# Fitting a nanobody to a helical surface of a PadR-family domain

This site poses a problem of mixed chemistry. Aromatic and aliphatic side chains on the target's helices lie right beside an aspartate and an arginine, with polar loops at the rim. A binder has to cover the greasy surface while leaving the charged groups with partners or access to water.

The target is the transcription regulator PadR N-terminal domain-containing protein from a Candidatus Bathyarchaeota archaeon, and the binder is a nanobody (VHH). All structures and binding effects here are computed and would need confirming by experiment.

Target sequence: MPKPKGTCGATKMKIMAVIYTHQQLGKKCYGYNIWLCLKNNFYVYMNDSDIRNVYHHLNDLRNLGYIKKCPEMSDEVKQCYKITEEGTSLKPRYDPFLAILERCALD

Starting nanobody: QVQLVESGGGLVQSGDSLRLSCTASGRTFGLFLMGWYRQAPGKRRELVADINDGGKPKYADSVKGRFTISRDNTKDTVYLQMNSLKPEDTAVYYCNAFLLDPFGEYWGKGTQVTVSS

Here is the predicted structure of the unmutated complex.
């Protein structure tokens, strides 16, 4: 059964976990970090075309108010993401994925 | 900012061929994927084909064997060779590009392909 637009499924919670992990390590979290972390840790068979699905999940999370673009970004080449206060309230939902993300903070 | 401009659409008969082109301009450093989606009236936009910066293509099942995607990275241009066209291929064809830096997706305005029986 397809989920309504803007709802938060397992992939969105995995993305939240990736961003959270980068924040805990003091590292900026770019869109390609999220894509590589998902591919390496959760979706072994993810292909190149699936990067668009990751991008759409990121946009949905931003529109729901759970993540935002980094306010200190003046570098027009890169796009960094941070969890908002509202997104922090979702931690019980993405907690289970944190233990899996051993390789997430790779450069 | 990236702009995508499609060309090559038109009205053809069943069995004919068409070649679509799409050129990316602007801040095109970091182009990872380029490709084509299509949307027929009353239907959802669907992937037709895409190709990564190393030349690895992917096709929708409905076009595999009839359509060929290719890419010229020196011109930031993607091509779609459409052979053995059928009336069900009638749609607006949209160019799509995905950049890694900044992480994001871009769309062209689309070009109409109409295949008469």
């Amino acid at each position: 059964m397809p989920k309504p637009k803007g709802t938060c499924g397992a992939t969105k919670m995995k993305i939240m976990a990736v961003i959270y992990t980068h924040q805990q390590l003091g590292k900026k979290c770019y869109g390609y970090n999220i894509w590589l972390c998902l591919k390496n840790n959760f979706y072994v068979y993810m292909n190149d075309s699936d990067i668009r699905n990751v991008y759409h999940h990121l946009n949905d999370l931003r529109n729901l108010g759970y993540i935002k673009k980094c306010p200190e970004m003046s570098d027009e080449v890169k796009q960094c993401y941070k969890i908002t206060e509202e997104g922090t309230s979702l931690k019980p939902r993405y907690d289970p994925f944190l233990a899996i993300l051993e390789r997430c903070a790779l450069d | 900012q990236v702009q995508l401009v499609e060309s090559g659409g038109g009205l053809v008969q069943s069995g004919d061929s068409l070649r679509l082109s799409c050129t990316a301009s602007g801040r095109t450093f970091g182009l990872f994927l380029m490709g084509w989606y299509r949307q027929a009236p009353g239907k959802r936009r669907e992937l037709v084909a895409d190709i990564n910066d190393g030349g690895k293509p992917k096709y929708a099942d409905s076009v595999k064997g009839r359509f060929t995607i290719s890419r010229d990275n020196t011109k930031d241009t993607v091509y779609l060779q459409m052979n053995s066209l059928k009336p069900e291929d009638t749609a607006v064809y949209y160019c799509n590009a995905f950049l890694l830096d900044p992480f994001g997706e871009y769309w062209g305005k689309g070009t109409q392909v109409t295949v008469s029986s």

Numbering is sequential along each chain rather than by an antibody scheme. Edits always refer to the binder, and each trial is compared with the working design, the best so far.

At the start, the binder's F32, F98 and F103 cover a hydrophobic patch around target W35, I51 and Y55. Its D50 and E105 form salt bridges with target R52, which also meets binder L33, Y37 and N96.

## Trial 1: F98A + L100Y

F98A + L100Y, both in CDR3, underperforms badly in silico. F98 lies against target I51, R52 and Y55, while L100 only grazes target Y32, W35 and I51. The variant cannot be placed reliably. Alanine may leave a cavity and tyrosine may crowd its neighbors, but the effects are not separable. The starting sequence remains the working design.

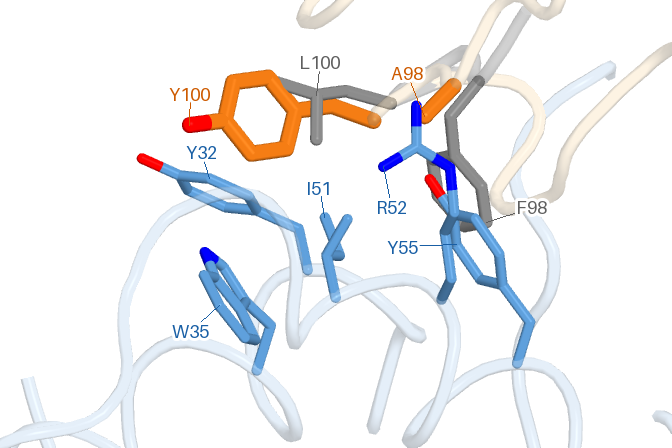
F98A + L100Y near target Y32, W35, I51, R52 and Y55, with old side chains in gray, new ones in orange and target residues in blue. The close-ups each come from a single predicted structure, whose polar contacts are dashed; the text counts only contacts that most of the models share.

## Trial 2: F103W

With F103W in CDR3, the modelled interface improves. Tryptophan keeps the contacts with target G31, Y32, I51 and Y55 but gives up W35 and L58. It now touches target Q79, hydrogen-bonds to Y81 and pairs its backbone with that of V77. The larger ring, with its NH donor, plausibly suits the boundary between hydrophobic patch and polar rim. W103 enters the working design.

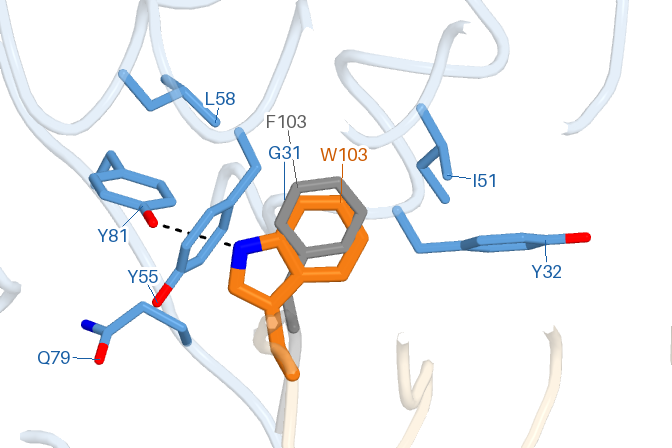
F103W among target G31, Y32, I51, Y55, L58, Q79 and Y81.

## Trial 3: L100F

L100F is computed to be strongly unfavorable. Leucine rests on target Y32 in the working design, whereas phenylalanine yields no dependable binding geometry. This single edit suggests that a rigid aromatic ring fits poorly here, as may also be true of the tyrosine in trial 1. L100 stays.

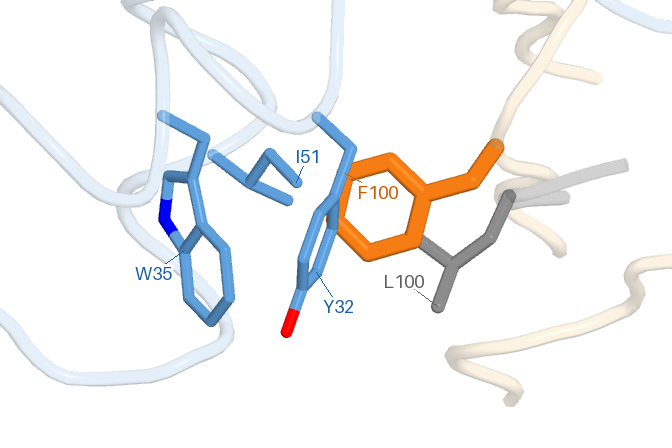
L100F beside target Y32, W35 and I51.

## Trial 4: L33F + F98H

L33F + F98H comes out far behind in the prediction. L33 in CDR1 normally leans on target D48 and R52, next to where F98 covers I51, R52 and Y55. No trustworthy pose emerges. Extra bulk at 33 or a more polar ring at 98 could be responsible, and neither edit is kept.

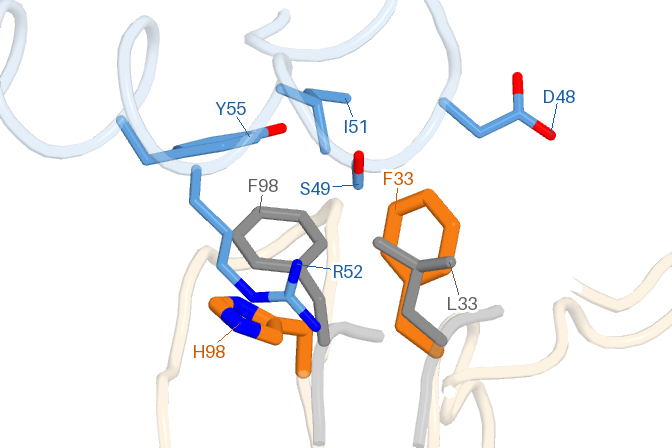
L33F + F98H near target D48, I51, R52 and Y55.

## Trial 5: F32Y + N96Q + W103Y

F32Y + N96Q + W103Y is expected to reduce affinity sharply. The edits affect the ring over target W35, D48 and I51, a hydrogen bond to target R52, and the tryptophan reaching target Y81. Each substitution looks conservative, yet together they leave the pose unresolved, so no new contacts identify a cause. All are discarded.

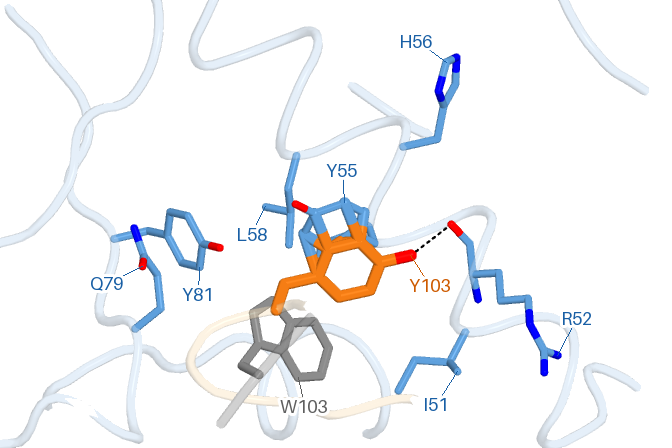
W103Y with target I51, Y55, L58, Q79 and Y81.

## Trial 6: D50L + N52H + L100Y

The modelled interface deteriorates severely with D50L + N52H + L100Y. In CDR2, D50 ordinarily bonds to target S49 and pairs with R52, while N52 hydrogen-bonds to target D48. Leucine cannot replace the carboxylate's interactions, and position 100 again receives an aromatic ring. With the variant's placement uncertain, both explanations remain open. The working design stands.

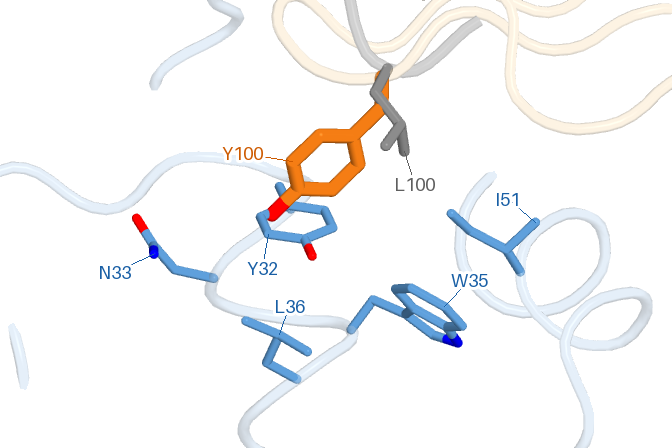
L100Y near target Y32, W35 and I51, with the variant laid onto the earlier design's pose.

## Trial 7: L100I + P102V + W103F

L100I + P102V + W103F outperforms the working design in silico. Where leucine met only target Y32, isoleucine also reaches W35 and I51. V102, like the proline before it, only skims the target's loop around V77. The restored F103 loses the bonds to target V77 and Y81 but settles against G31, Y32, W35, I51, V54, Y55 and L58.

Binder D101 also gains a backbone hydrogen bond with target Q79. Removing the neighboring proline may let CDR3 adjust, although no edit can be credited alone. All three are carried forward.

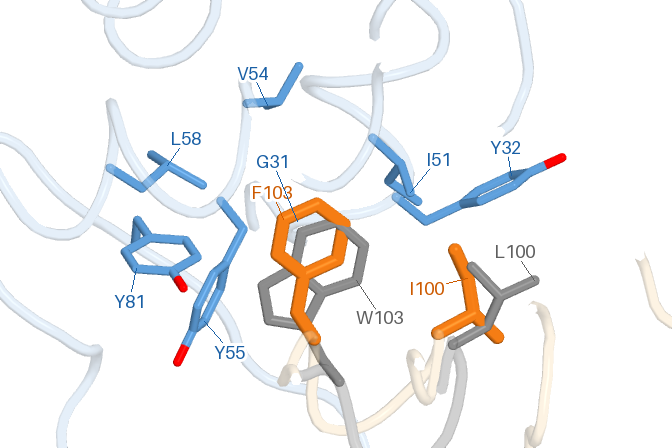
W103F + L100I against target G31, Y32, I51, V54, Y55 and L58.

## Trial 8: K58S

K58S leaves the prediction essentially unchanged. The CDR2 lysine lies against target N47, and the shorter serine merely brushes target S49. This peripheral contact appears to contribute little. The working design retains K58.

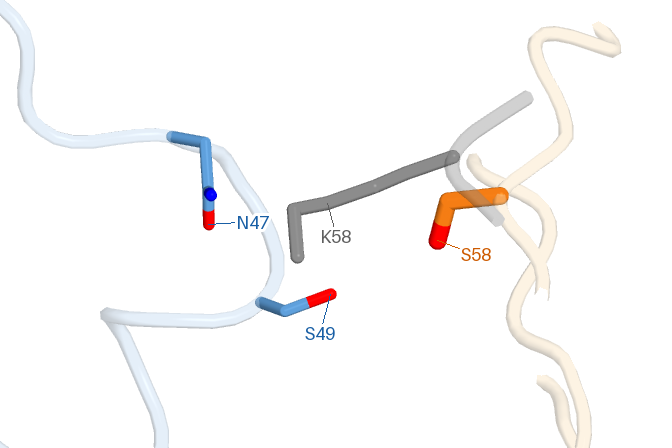
K58S near target N47 and S49.

## Trial 9: L33E + E105Y

L33E + E105Y is computed to be highly unfavorable. E33 forms a salt bridge with target R52 in place of leucine's packing on D48 and R52. Y105 still touches target R52 and Y55 and hydrogen-bonds to the arginine, but the glutamate's salt bridge and its bond to target H56 are gone.

Binder Y37 and F98 also lose their packing on R52, and D50 its bond to target S49. Moving the negative charge may disturb the arrangement around the arginine and put it too near target D48. The pair is dropped.

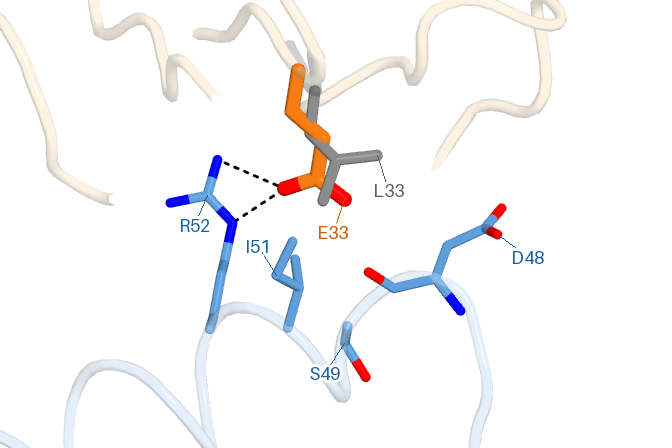
L33E beside target D48, S49, I51 and R52.

## Trial 10: F29S

F29S makes no appreciable difference in silico. Neither residue at this CDR1 position holds a steady contact with the target, which probably explains why the ring is dispensable. The edit is not adopted here.

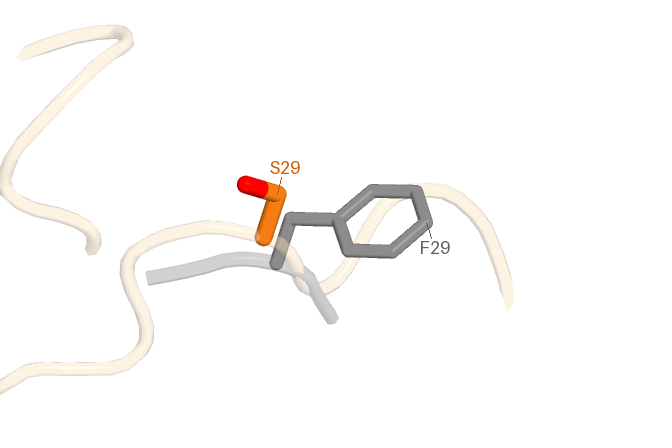
F29S, with no target residue close enough to be drawn.

## Trial 11: F98Y

F98Y is expected to cut affinity substantially. Adding just a hydroxyl to the ring that covers target I51, R52 and Y55 leaves no reliable pose. The space may be too snug for it, or offer it no partner. Together with the alanine and histidine variants, this suggests a need for phenylalanine's particular shape and nonpolar character. F98 stays.

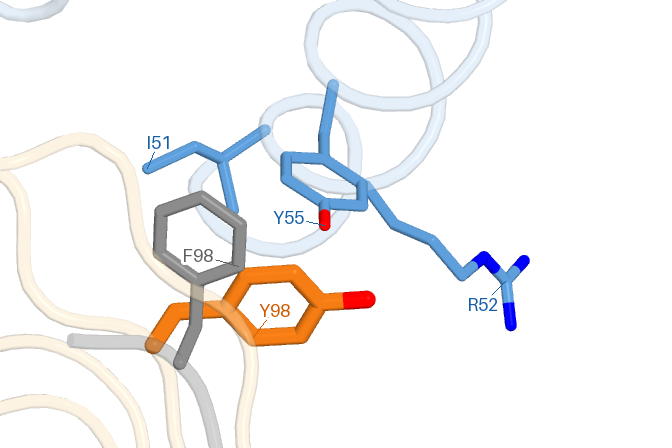
F98Y against target I51, R52 and Y55.

## Trial 12: F32V + L33G

F32V + L33G underperforms by a wide margin in silico. These adjacent CDR1 residues together cover target W35, D48, I51 and R52, and shrinking both leaves the complex poorly defined. Lost packing is a likely cause, and glycine may also loosen the loop. Both original residues remain.

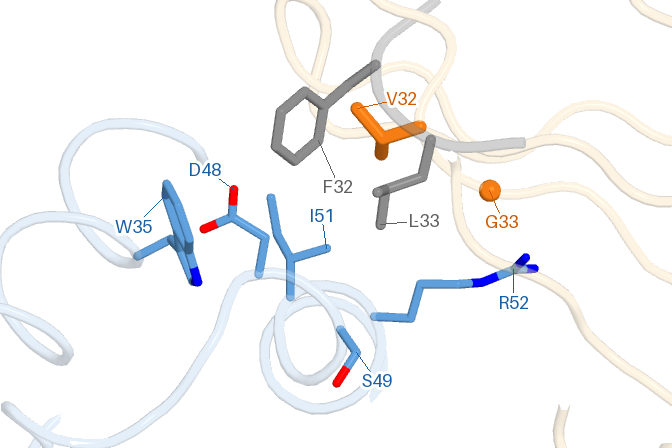
L33G + F32V near target W35, D48, I51 and R52.

## Trial 13: F32V + N52Y + E105L

F32V + N52Y + E105L comes out behind in the prediction. V32 no longer holds on to target W35, D48 or I51. Y52 forfeits the hydrogen bond to target D48 and only grazes W35. L105 packs against target R52 and Y55 but can neither pair with the arginine nor bond to H56.

Binder K58 gains a hydrogen bond to target N47, while L33, D50 and F98 each lose a contact. The gains apparently fail to cover the losses, and the edits are set aside.

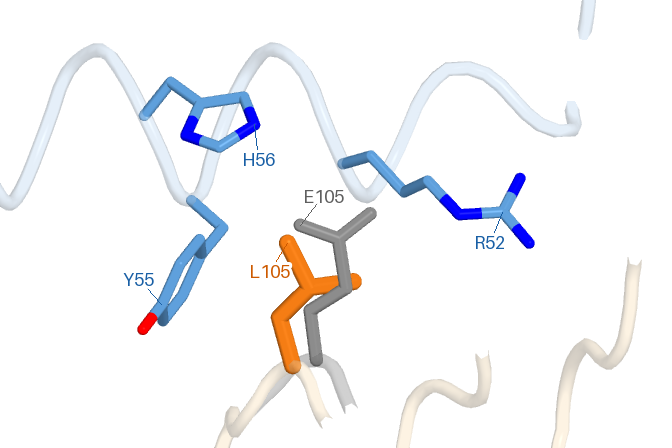
E105L beside target R52, Y55 and H56.

## Trial 14: F98P + E105D

With F98P + E105D, the modelled interface deteriorates markedly and the pose shifts. Proline touches target I51 and R52 but not Y55. Aspartate preserves the salt bridge to R52 and hydrogen-bonds to Y55, losing the bond to target H56.

Binder F29, F32 and N52 find new packing, but L33 and Y37 no longer rest on R52 and D50 releases target S49. Keeping the charge is not enough in this pair, perhaps because the ring at 98 helps set the binding geometry. Neither edit is retained.

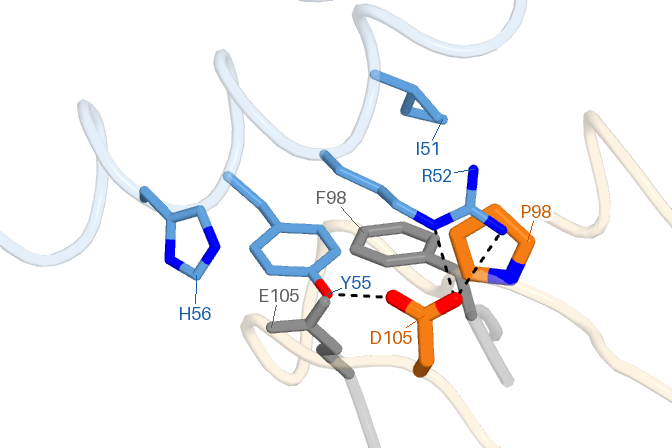
F98P + E105D with target I51, R52, Y55 and H56.

## Trial 15: F29S + G104E

F29S + G104E is expected to enhance affinity. Position 29 still has no steady partner. In CDR3, glycine scarcely reaches target Y55, whereas glutamate both packs against it and hydrogen-bonds to it, a natural match for a ring bearing a hydroxyl.

The gain comes despite binder L33 and F98 losing contact with target R52, and E105 losing its bond to target H56. Since F29S alone is neutral in trial 10, G104E is the likely source. Both edits join the working design.

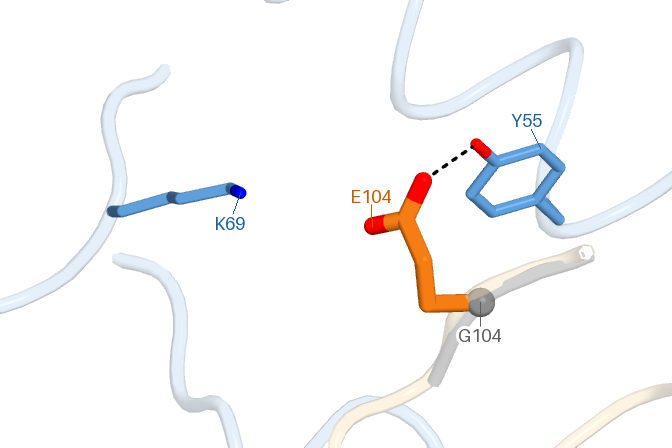
G104E near target Y55 and K69.

## Trial 16: L31I + K58I + I100L

L31I + K58I + I100L comes out about level in the prediction. Position 31 makes no lasting contact either way, and I58 rests on target N47, which lysine now only brushes. L100 keeps target Y32 and W35 but loses I51, while binder L33 regains target R52 and E105 regains target H56. Either aliphatic isomer seems acceptable at 100 in this setting. The working design is unchanged.

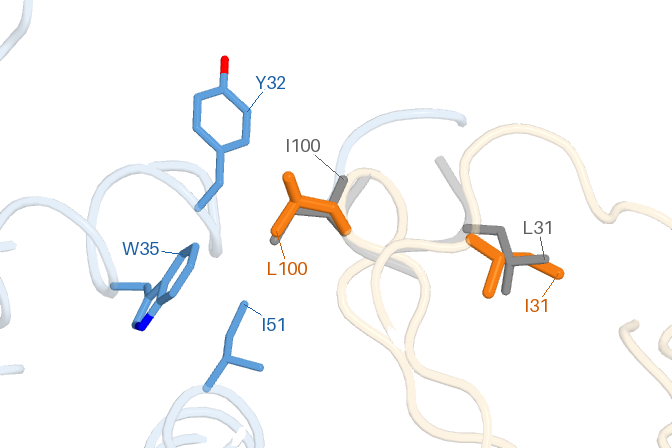
I100L + L31I, with target Y32, W35 and I51.

## Trial 17: D50T + D101L + F103M

D50T + D101L + F103M is computed to be very unfavorable. Threonine loses the links to target S49 and R52. L101 preserves both the packing on target K78 and the backbone bond to Q79. Methionine reaches Q79 but abandons target V54 and L58, and neighboring binder E104 lets go of target Y55. The missing salt bridge and the missing ring are both plausible causes. None of the edits is kept.

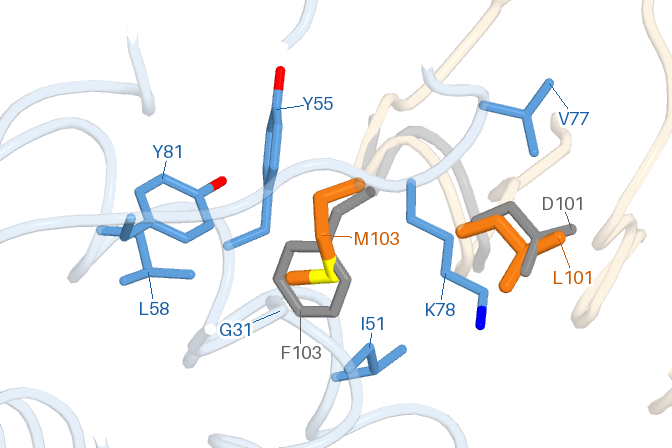
F103M + D101L near target G31, I51, Y55, L58 and K78.

## Trial 18: S29R

S29R has a negligible computed effect. Unlike serine, the long arginine just reaches target V77, and binder E105 recovers its bond to target H56. Neither contact seems to add much, so S29 stays.

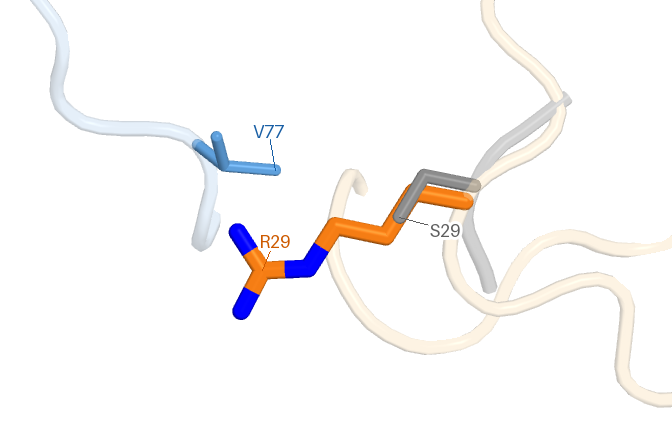
S29R near target V77.

## The final design

The best design is the one from trial 15, which comes out far ahead of the start in the prediction and has a confidently modelled interface. It carries F29S + L100I + P102V + G104E, with position 103 back at phenylalanine.

Final nanobody: QVQLVESGGGLVQSGDSLRLSCTASGRTSGLFLMGWYRQAPGKRRELVADINDGGKPKYADSVKGRFTISRDNTKDTVYLQMNSLKPEDTAVYYCNAFLIDVFEEYWGKGTQVTVSS

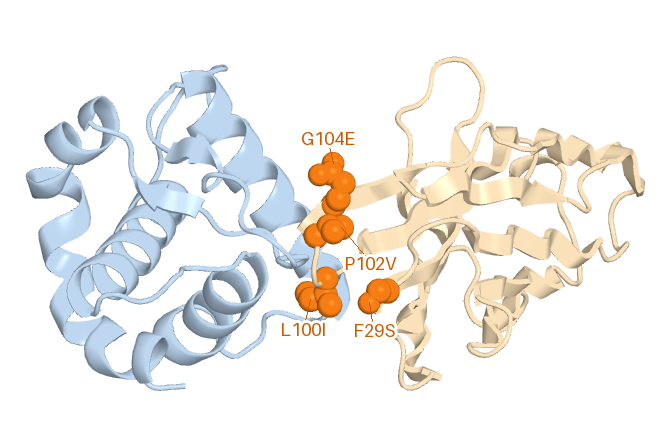
The whole final complex, with the target in pale blue, the binder in pale orange and side chains that differ from the start as orange spheres.

## What this target wants

The predictions favor close nonpolar coverage of target I51 and its neighbors by binder F32, F98 and F103. Position 98 appears especially strict, rejecting even tyrosine. Tryptophan is workable at 103, though the best combination uses phenylalanine. Position 100 suits isoleucine or leucine, and every variant with an aromatic ring there fares badly.

Around this core, the predictions favor acidic D50 and E105 against target R52, supported by hydrogen bonds from framework Y37 and CDR3 N96. Binder L33 and N52 meet target D48, E104 engages target Y55, and the backbone of D101 bonds to target Q79. Positions 29 and 58, and probably 31, tolerate change.

The modelled results argue against shrinking the core rings, replacing L33, or removing or relocating the acids around target R52. Those warnings rest on combined edits, so they are less certain for any one residue than the warnings against F98Y and L100F.